Researcher: The surface this binder covers is a patch of helices and neighbouring loops on methylated-DNA--protein-cysteine methyltransferase from Prevotella.

The target sequence is: MAKKQRSKNPIYYCLISALESPFFVAERNNKICGCGWQNTDYFDDFANCVLVQRNARPLLAEACKQLDEYFAGNRTQFDLPLLLEGTDFQRKAWTTLCNIPYGETVSYGEEARRMGMPKAVRAVGGANHANPIAIIVPCHRVIAASGKLCGYGGGVERKVKLLALEKAHKPQ

The 66-residue minibinder starts as: SAERELLEEIERLLESPMPPSKAEMRFLKKAAKEVPDPKLRARIEKTVRDSEEVRREHPDTRKYYQ

A model of the two together, with the target as the first chain:
Amino acid sequence: MAKKQRSKNPIYYCLISALESPFFVAERNNKICGCGWQNTDYFDDFANCVLVQRNARPLLAEACKQLDEYFAGNRTQFDLPLLLEGTDFQRKAWTTLCNIPYGETVSYGEEARRMGMPKAVRAVGGANHANPIAIIVPCHRVIAASGKLCGYGGGVERKVKLLALEKAHKPQ
Amino acid sequence: SAERELLEEIERLLESPMPPSKAEMRFLKKAAKEVPDPKLRARIEKTVRDSEEVRREHPDTRKYYQ
Repeated sequence: MAKKQRSKNPIYYCLISALESPFFVAERNNKICGCGWQNTDYFDDFANCVLVQRNARPLLAEACKQLDEYFAGNRTQFDLPLLLEGTDFQRKAWTTLCNIPYGETVSYGEEARRMGMPKAVRAVGGANHANPIAIIVPCHRVIAASGKLCGYGGGVERKVKLLALEKAHKPQ
Repeated sequence: SAERELLEEIERLLESPMPPSKAEMRFLKKAAKEVPDPKLRARIEKTVRDSEEVRREHPDTRKYYQ
């Protein structure tokens, strides 16, 4: 008989519209495991997962509600359980991103310093590019020390819009 | 000019948030030996040194260096 394989619970995803483009939201094991625009590399690992309506699962419904509120400028923090699967370095970088406040930006160097690895600036850039959960894990809040916008998985144009949205709605 | 083009490529690589490729690392190492400005040389050397140290100390970052 074939060896027993470790099984993984299925990934379910739904679609919303974000910045006038299709945007997926995915869960596994009652935790959000991915989101991003469908026409980007974010979706590559989710294209063959189980598509459901947004209200078919309670966590997806809640995540979609929070994302709708964010894009409307009415939410500055997410309250969702996250499943961050990656290398130890990736998870450390992504966790550090989650501490960057709404409407603020930091440099790649500052992110590296905050994670305790000040020499790892470009490896941090690589980890940010591999972020599986756009928006909720806010890699768009990291910019070059020069102020240039680059390195965003959703495209520089979307990064500009996200930063403008947050700047316009930042609490005093 | 060739000097201006060289300096522009160096600055592009130093400002990039992405890990240098193998070819870009070779370019930076050569540039460090050739640039006359000691401040620019130090910036190049730091980038190369830091990239190599991170790869050595954190092997799970190697996938970011093409």

What kind of evidence do we have?

Modeller: Every structure and outcome here is a model's prediction, with no experimental test behind it. The starting design cannot be placed on the target with confidence.

Researcher: The first step is Thr47Lys, in the binder's third helix. What happens?

Modeller: It is predicted to bind worse. The pose is uncertain with either residue, so contacts offer no explanation. Thr47 stays.

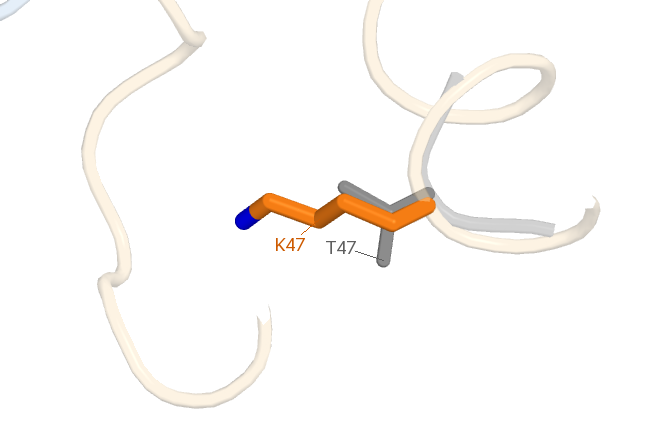
Thr47Lys, with the old binder overlaid on the new pose, old side chain gray and new orange; target residues, blue in close-ups, are too distant to draw. Only one of the repeated predictions is pictured each time, with dashes for its possible hydrogen bonds; some don't hold up in repeat predictions, and the text doesn't count them.

Researcher: And Ser51Asp, in the same helix?

Modeller: Computed binding goes up, making this the current lead. A confident pose emerges, with Asp51 just grazing the target's Arg122. A negative charge near that positive side chain plausibly helps position the binder.

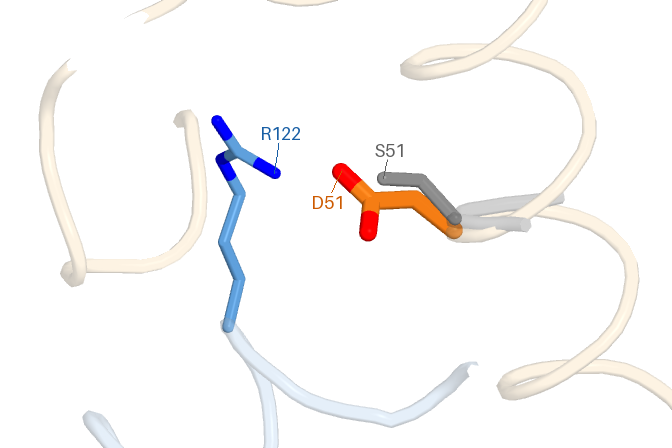
Ser51Asp beside the target's Arg122.

Researcher: What about Pro17Val, in the loop after the first helix?

Modeller: It outperforms the current lead in silico and replaces it. Proline rests against the target's Tyr108 and Cys150; valine keeps both and adds Ala144. Fuller coverage of this largely nonpolar patch may explain the gain.

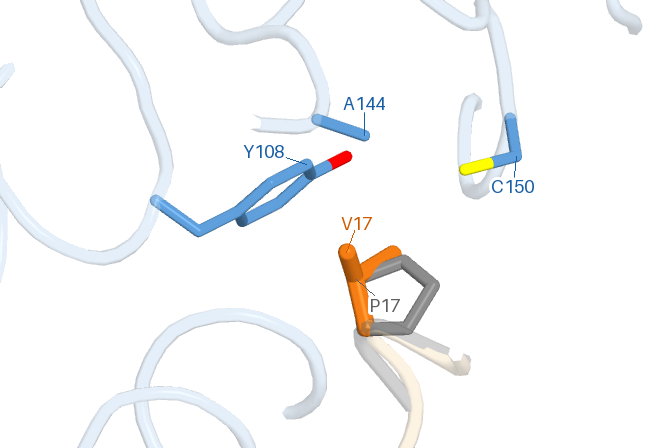
Pro17Val with the target's Tyr108, Ala144 and Cys150.

Researcher: How does Asp50Ser fare in the third helix?

Modeller: Computed binding falls sharply, so Asp50 stays. Aspartate lies against the target's Lys119, whereas serine hydrogen-bonds to that lysine's backbone, and the binder's Met18 gains contact with target Gly126. These additions apparently cannot replace an acidic side chain beside the lysine.

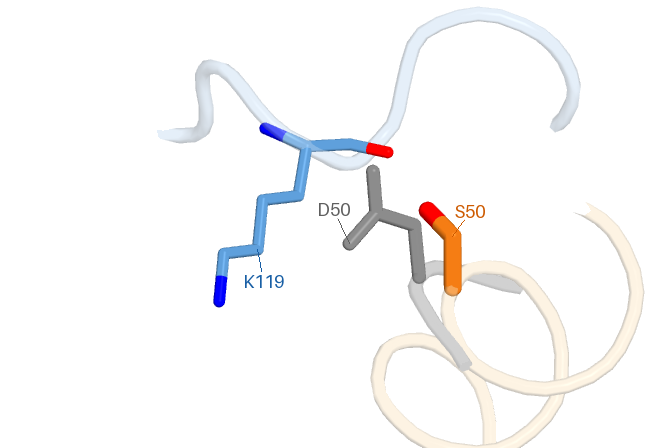
Asp50Ser beside the target's Lys119.

Researcher: Suppose Val17Pro comes together with Arg55Met, in the third helix.

Modeller: The pair is predicted to bind far better and becomes the current lead. Pro17 keeps valine's partners, including Ala144. The binder's Asp51 now forms a salt bridge with target Arg122, its Met18 reaches target Gly151, and its Tyr65 hydrogen-bonds to the backbone of target Ala123. Its Leu14 loses a backbone hydrogen bond to Arg122.

Only Arg55Met separates this design from the earlier Ser51Asp lead, so it accounts for the advance over that design. Yet neither residue at 55 touches the target steadily. Perhaps removing a nearby positive charge frees Asp51 to pair with Arg122.

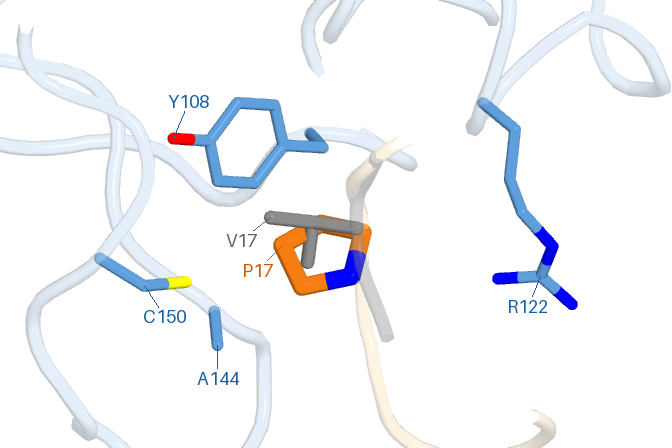
Val17Pro with the target's Tyr108, Arg122, Ala144 and Cys150.

Researcher: What does Glu53Gln do in the third helix?

Modeller: Computed binding is about level, and Glu53 stays. Its salt bridge to the target's Lys119 becomes a hydrogen bond from glutamine, suggesting that a neutral polar partner suffices here.

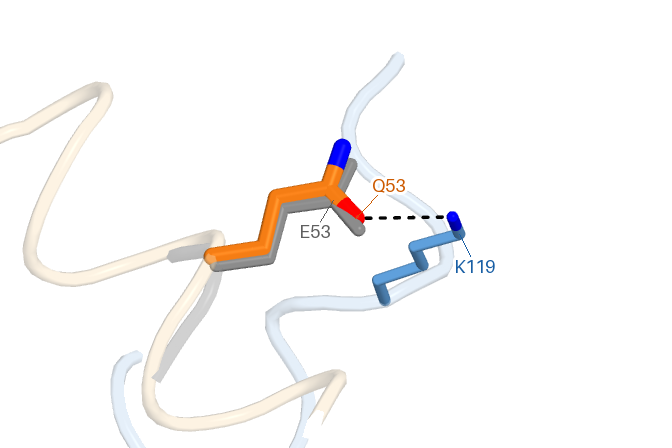
Glu53Gln beside the target's Lys119.

Researcher: And Pro17Glu, back in the loop?

Modeller: That is predicted to impair binding and is dropped. Glutamate still meets the target's Tyr108 and Ala144 but loses Cys150. A flexible, charged side chain probably suits this patch less than a compact ring does.

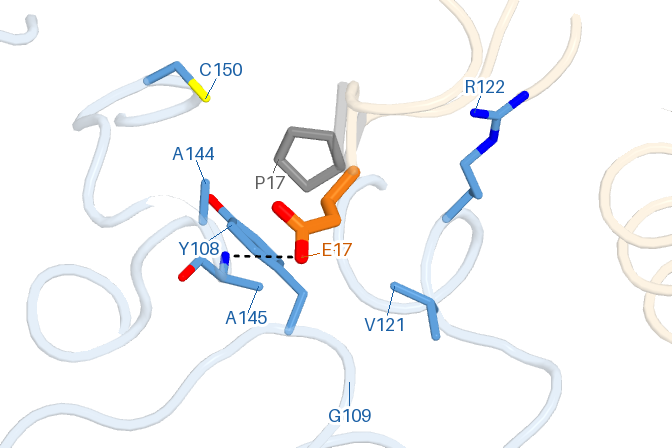
Pro17Glu among target residues including Tyr108, Ala144 and Cys150.

Researcher: How about His58Trp, in the loop before the fourth helix?

Modeller: It makes little difference in silico, so His58 remains. Tryptophan keeps histidine's contacts with the target's Phe89 and Met117 and adds Asp88 and Lys92. However, the binder's Asp60 loses its hydrogen bonds to target Thr87 and the Phe89 backbone, which may cancel the benefit.

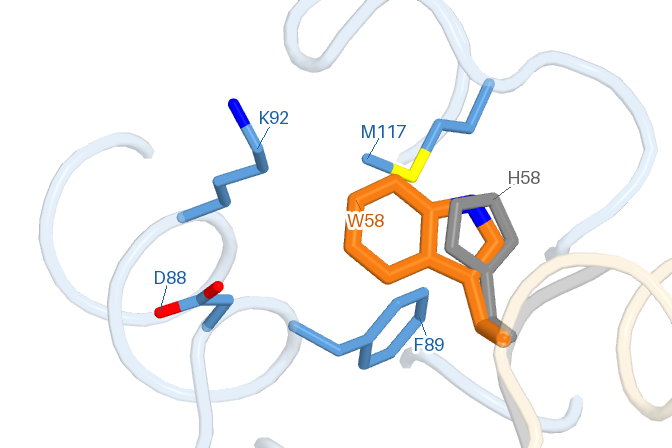
His58Trp with the target's Asp88, Phe89, Lys92 and Met117.

Researcher: What comes of Pro17Ile combined with Tyr64His, in the fourth helix?

Modeller: The combination underperforms in silico, and neither change is kept. Isoleucine holds only the target's Tyr108, losing Ala144 and Cys150. Histidine touches target Gln90 and Gly126 but lacks tyrosine's hydrogen bond to Gln90 and its contacts with Ala123 and Ala127. This step alone cannot apportion the loss.

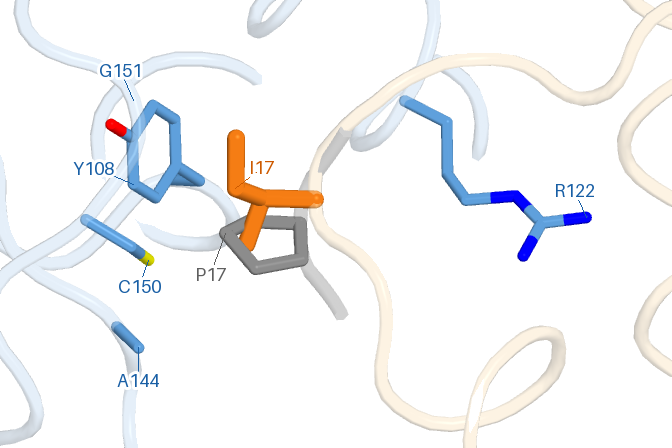
Pro17Ile among target residues including Tyr108, Ala144 and Cys150.

Researcher: And Leu14Tyr, in the first helix?

Modeller: It is predicted to bind much worse, so Leu14 stays. Leucine only brushes the target's Arg122, and tyrosine finds no lasting partner. Nearby, the binder's Pro17 trades target Ala144 for Gly151, while its Met18 loses target Gly125 and Gly151. The larger ring may displace the loop.

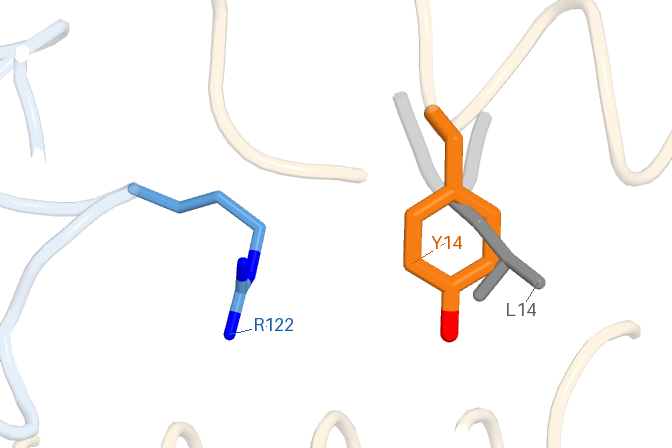
Leu14Tyr with the target's Arg122.

Researcher: What about Leu13Gly in the first helix, together with Asp51Thr?

Modeller: Computed binding drops steeply, and both are discarded. Threonine gives up the salt bridge to the target's Arg122. Leu13 had only glancing contact with that arginine; now the binder's backbone hydrogen-bonds to it at Gly13, Leu14 and Met18, though contacts with target Ala123, Ala144 and Gly151 are lost. The missing charge, glycine's tendency to loosen helices, or both could be responsible.

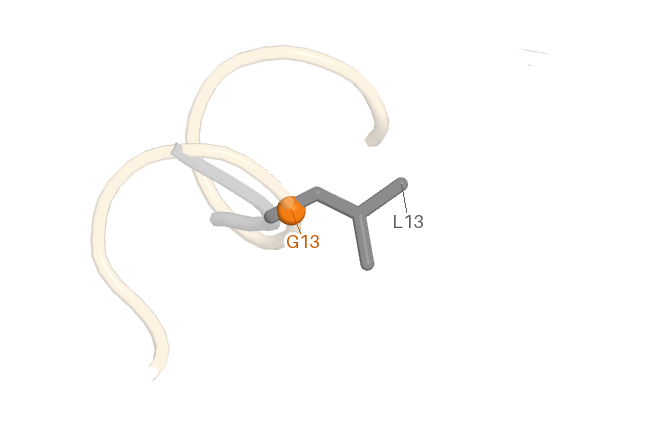
Leu13Gly, with no target residue near enough to draw.

Researcher: How does Thr61Ile do in the fourth helix?

Modeller: It underperforms by a wide margin in silico, leaving Thr61 in place. Both residues meet the target's Phe89 and Ala123, so the local partners do not explain it. Elsewhere, the binder's Pro17 loses Ala144, Met18 loses Gly151, and Tyr65 loses its bond to Ala123. The extra bulk may shift how the binder sits.

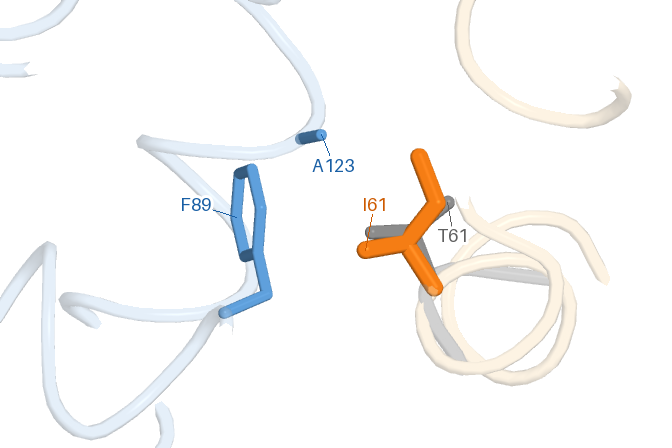
Thr61Ile with the target's Phe89 and Ala123.

Researcher: What is the effect of Pro17Met?

Modeller: Computed binding goes down, and proline is retained. Methionine touches the target's Tyr108 and Cys150 but misses Ala144, and the binder's Met18 slips off target Gly151. Being nonpolar seems insufficient here without a compact shape.

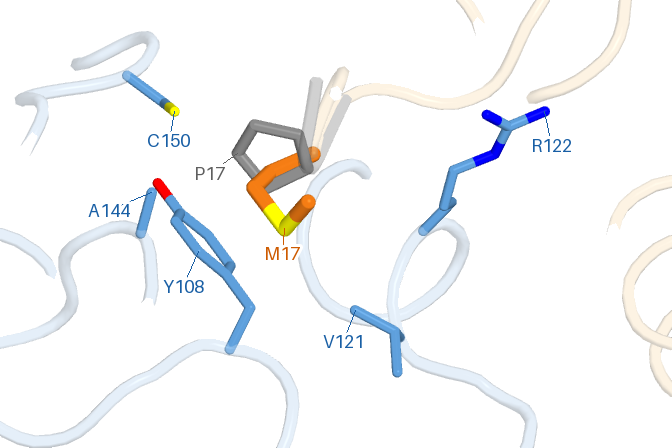
Pro17Met among target residues including Tyr108, Ala144 and Cys150.

Researcher: And Asp50Glu with Val54Ile, both in the third helix?

Modeller: Predicted binding is essentially unchanged, so the current lead stands. Glutamate lies against the target's Lys119 as aspartate does, and isoleucine covers Lys119 and Ala120 as valine does. This edge seems to accept slightly larger side chains of the same chemistry.

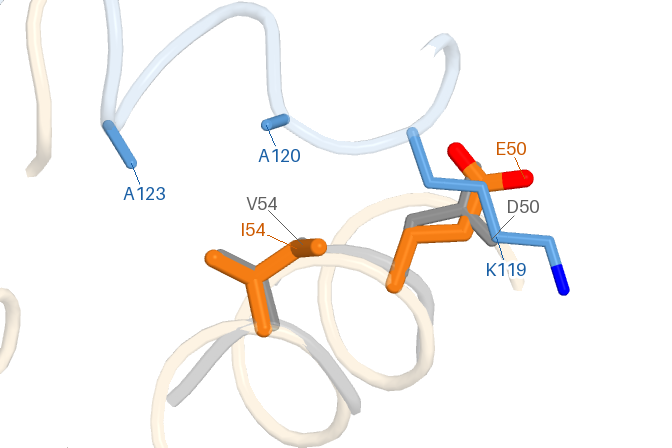
Val54Ile and Asp50Glu with the target's Lys119, Ala120 and Ala123.

Researcher: What does Tyr64His do alone?

Modeller: It is predicted to bind worse and is set aside. Again the hydrogen bond to the target's Gln90 goes, along with this position's contacts with Ala123 and Ala127. Histidine is probably too short to span that surface. This change could therefore account for the earlier loss alongside Pro17Ile, whose own effect remains unresolved.

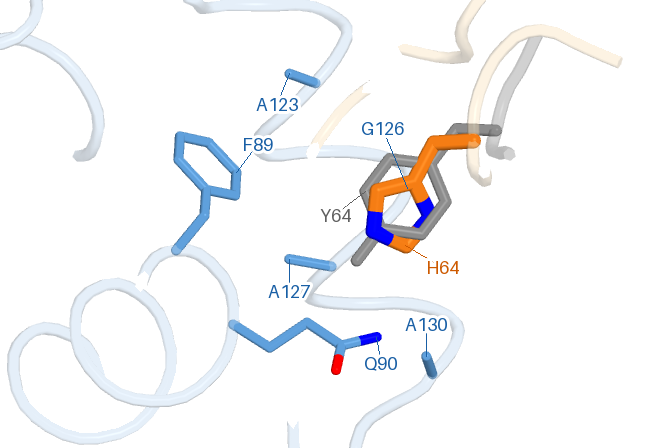
Tyr64His among target residues including Gln90, Ala123, Gly126 and Ala127.

Researcher: Suppose Met18Tyr in the loop is paired with Thr61Leu.

Modeller: Together they are predicted to impair binding severely, and neither carries forward. Tyrosine keeps methionine's target partners, Gly125, His129 and Gly151, while leucine holds Phe89 but loses Ala123. The binder's Pro17, Pro19 and His58 also shed contacts. Crowding at 61 would fit the Thr61Ile result, but Met18Tyr may contribute.

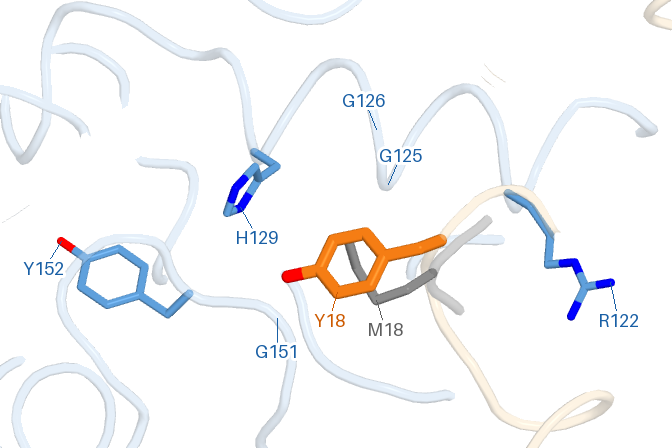
Met18Tyr among target residues including Gly125, His129 and Gly151.

Researcher: How about Asp60Glu, in the fourth helix?

Modeller: The two perform about equally in silico, and Asp60 stays. Aspartate hydrogen-bonds to the target's Thr87 and the backbone of Phe89; glutamate simply rests against both residues. Those bonds appear replaceable by other contact.

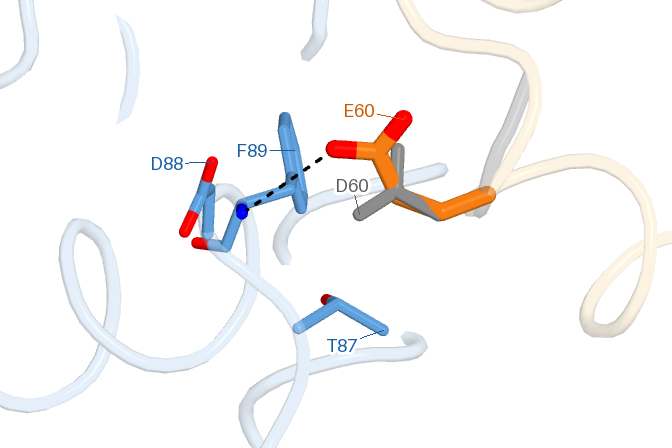
Asp60Glu with the target's Thr87, Asp88 and Phe89.

Researcher: What happens with Asp51Tyr plus Lys63Ser, the latter in the fourth helix?

Modeller: Computed binding goes down a long way, so both are dropped. Tyrosine lies against the target's Arg122 but cannot form the salt bridge, and serine loses lysine's faint contact with target Thr87 and Gln90. Both steps that remove Asp51 fare much worse in silico, which suggests its charge matters, though each includes a second change.

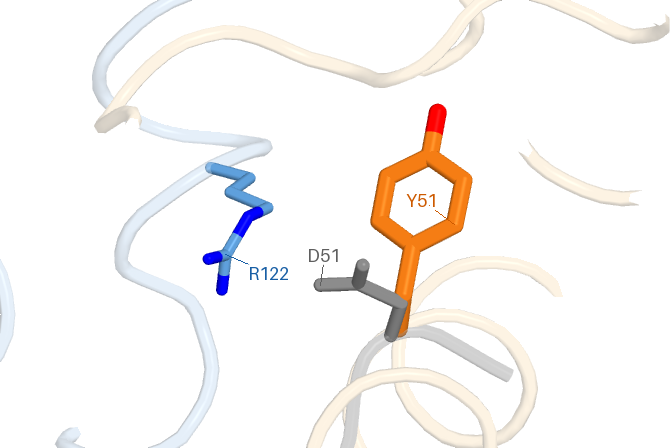
Asp51Tyr beside the target's Arg122.

Researcher: And His58Pro, in the loop before the fourth helix?

Modeller: It is predicted to bind far worse, and His58 is kept. Histidine sits against the target's Phe89 and Met117, whereas with proline the binder has no reliable placement. Since tryptophan is tolerated, proline may distort the loop or lack a useful aromatic face.

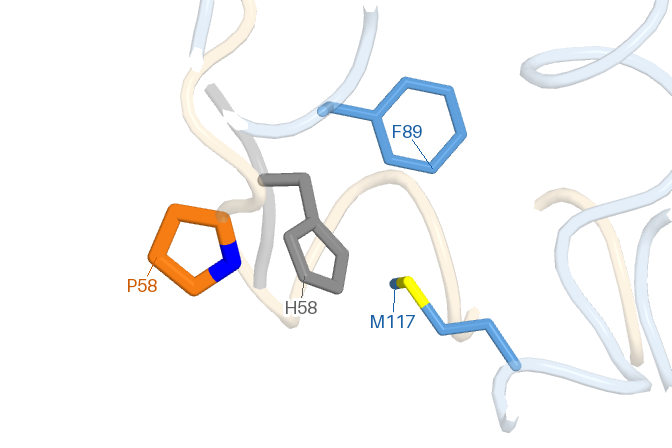
His58Pro with the target's Phe89 and Met117.

Researcher: Which design comes out best overall?

Modeller: The lead from the fifth step, which is predicted to bind far better than the start and has a confidently modelled interface. It carries Ser51Asp and Arg55Met, with position 17 back at proline.

Its sequence is: SAERELLEEIERLLESPMPPSKAEMRFLKKAAKEVPDPKLRARIEKTVRDDEEVMREHPDTRKYYQ

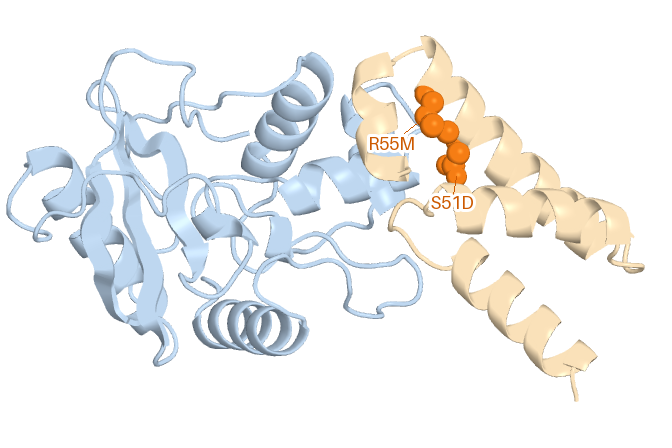
The final complex, with the target pale blue, the binder pale orange and side chains that differ from the start as orange spheres.

Researcher: So what does this target want from a binder?

Modeller: The predictions favor acidic side chains facing its basic ones: binder Asp51 at target Arg122, and an acid at binder position 50 beside Lys119. Position 53 can be neutral and polar, and methionine is preferred to arginine at 55, despite making no steady contact.

They also favor a close fit on either side. A compact nonpolar residue at 17 covers the target's Tyr108, Ala144 and Cys150, while the binder's Met18 lies over target Gly125, His129 and Gly151. An aromatic residue at 58 and a small one, threonine, at 61 meet target Phe89, and the binder's Tyr64 spans from Gln90 to the helix bearing Ala123.

The predictions argue against removing the acid at 50 or 51, long or charged side chains at 17, added bulk at 14 or 61, histidine at 64 and proline at 58. They also favor preserving the fit of the whole interface, since new contacts in one place often come with losses in another.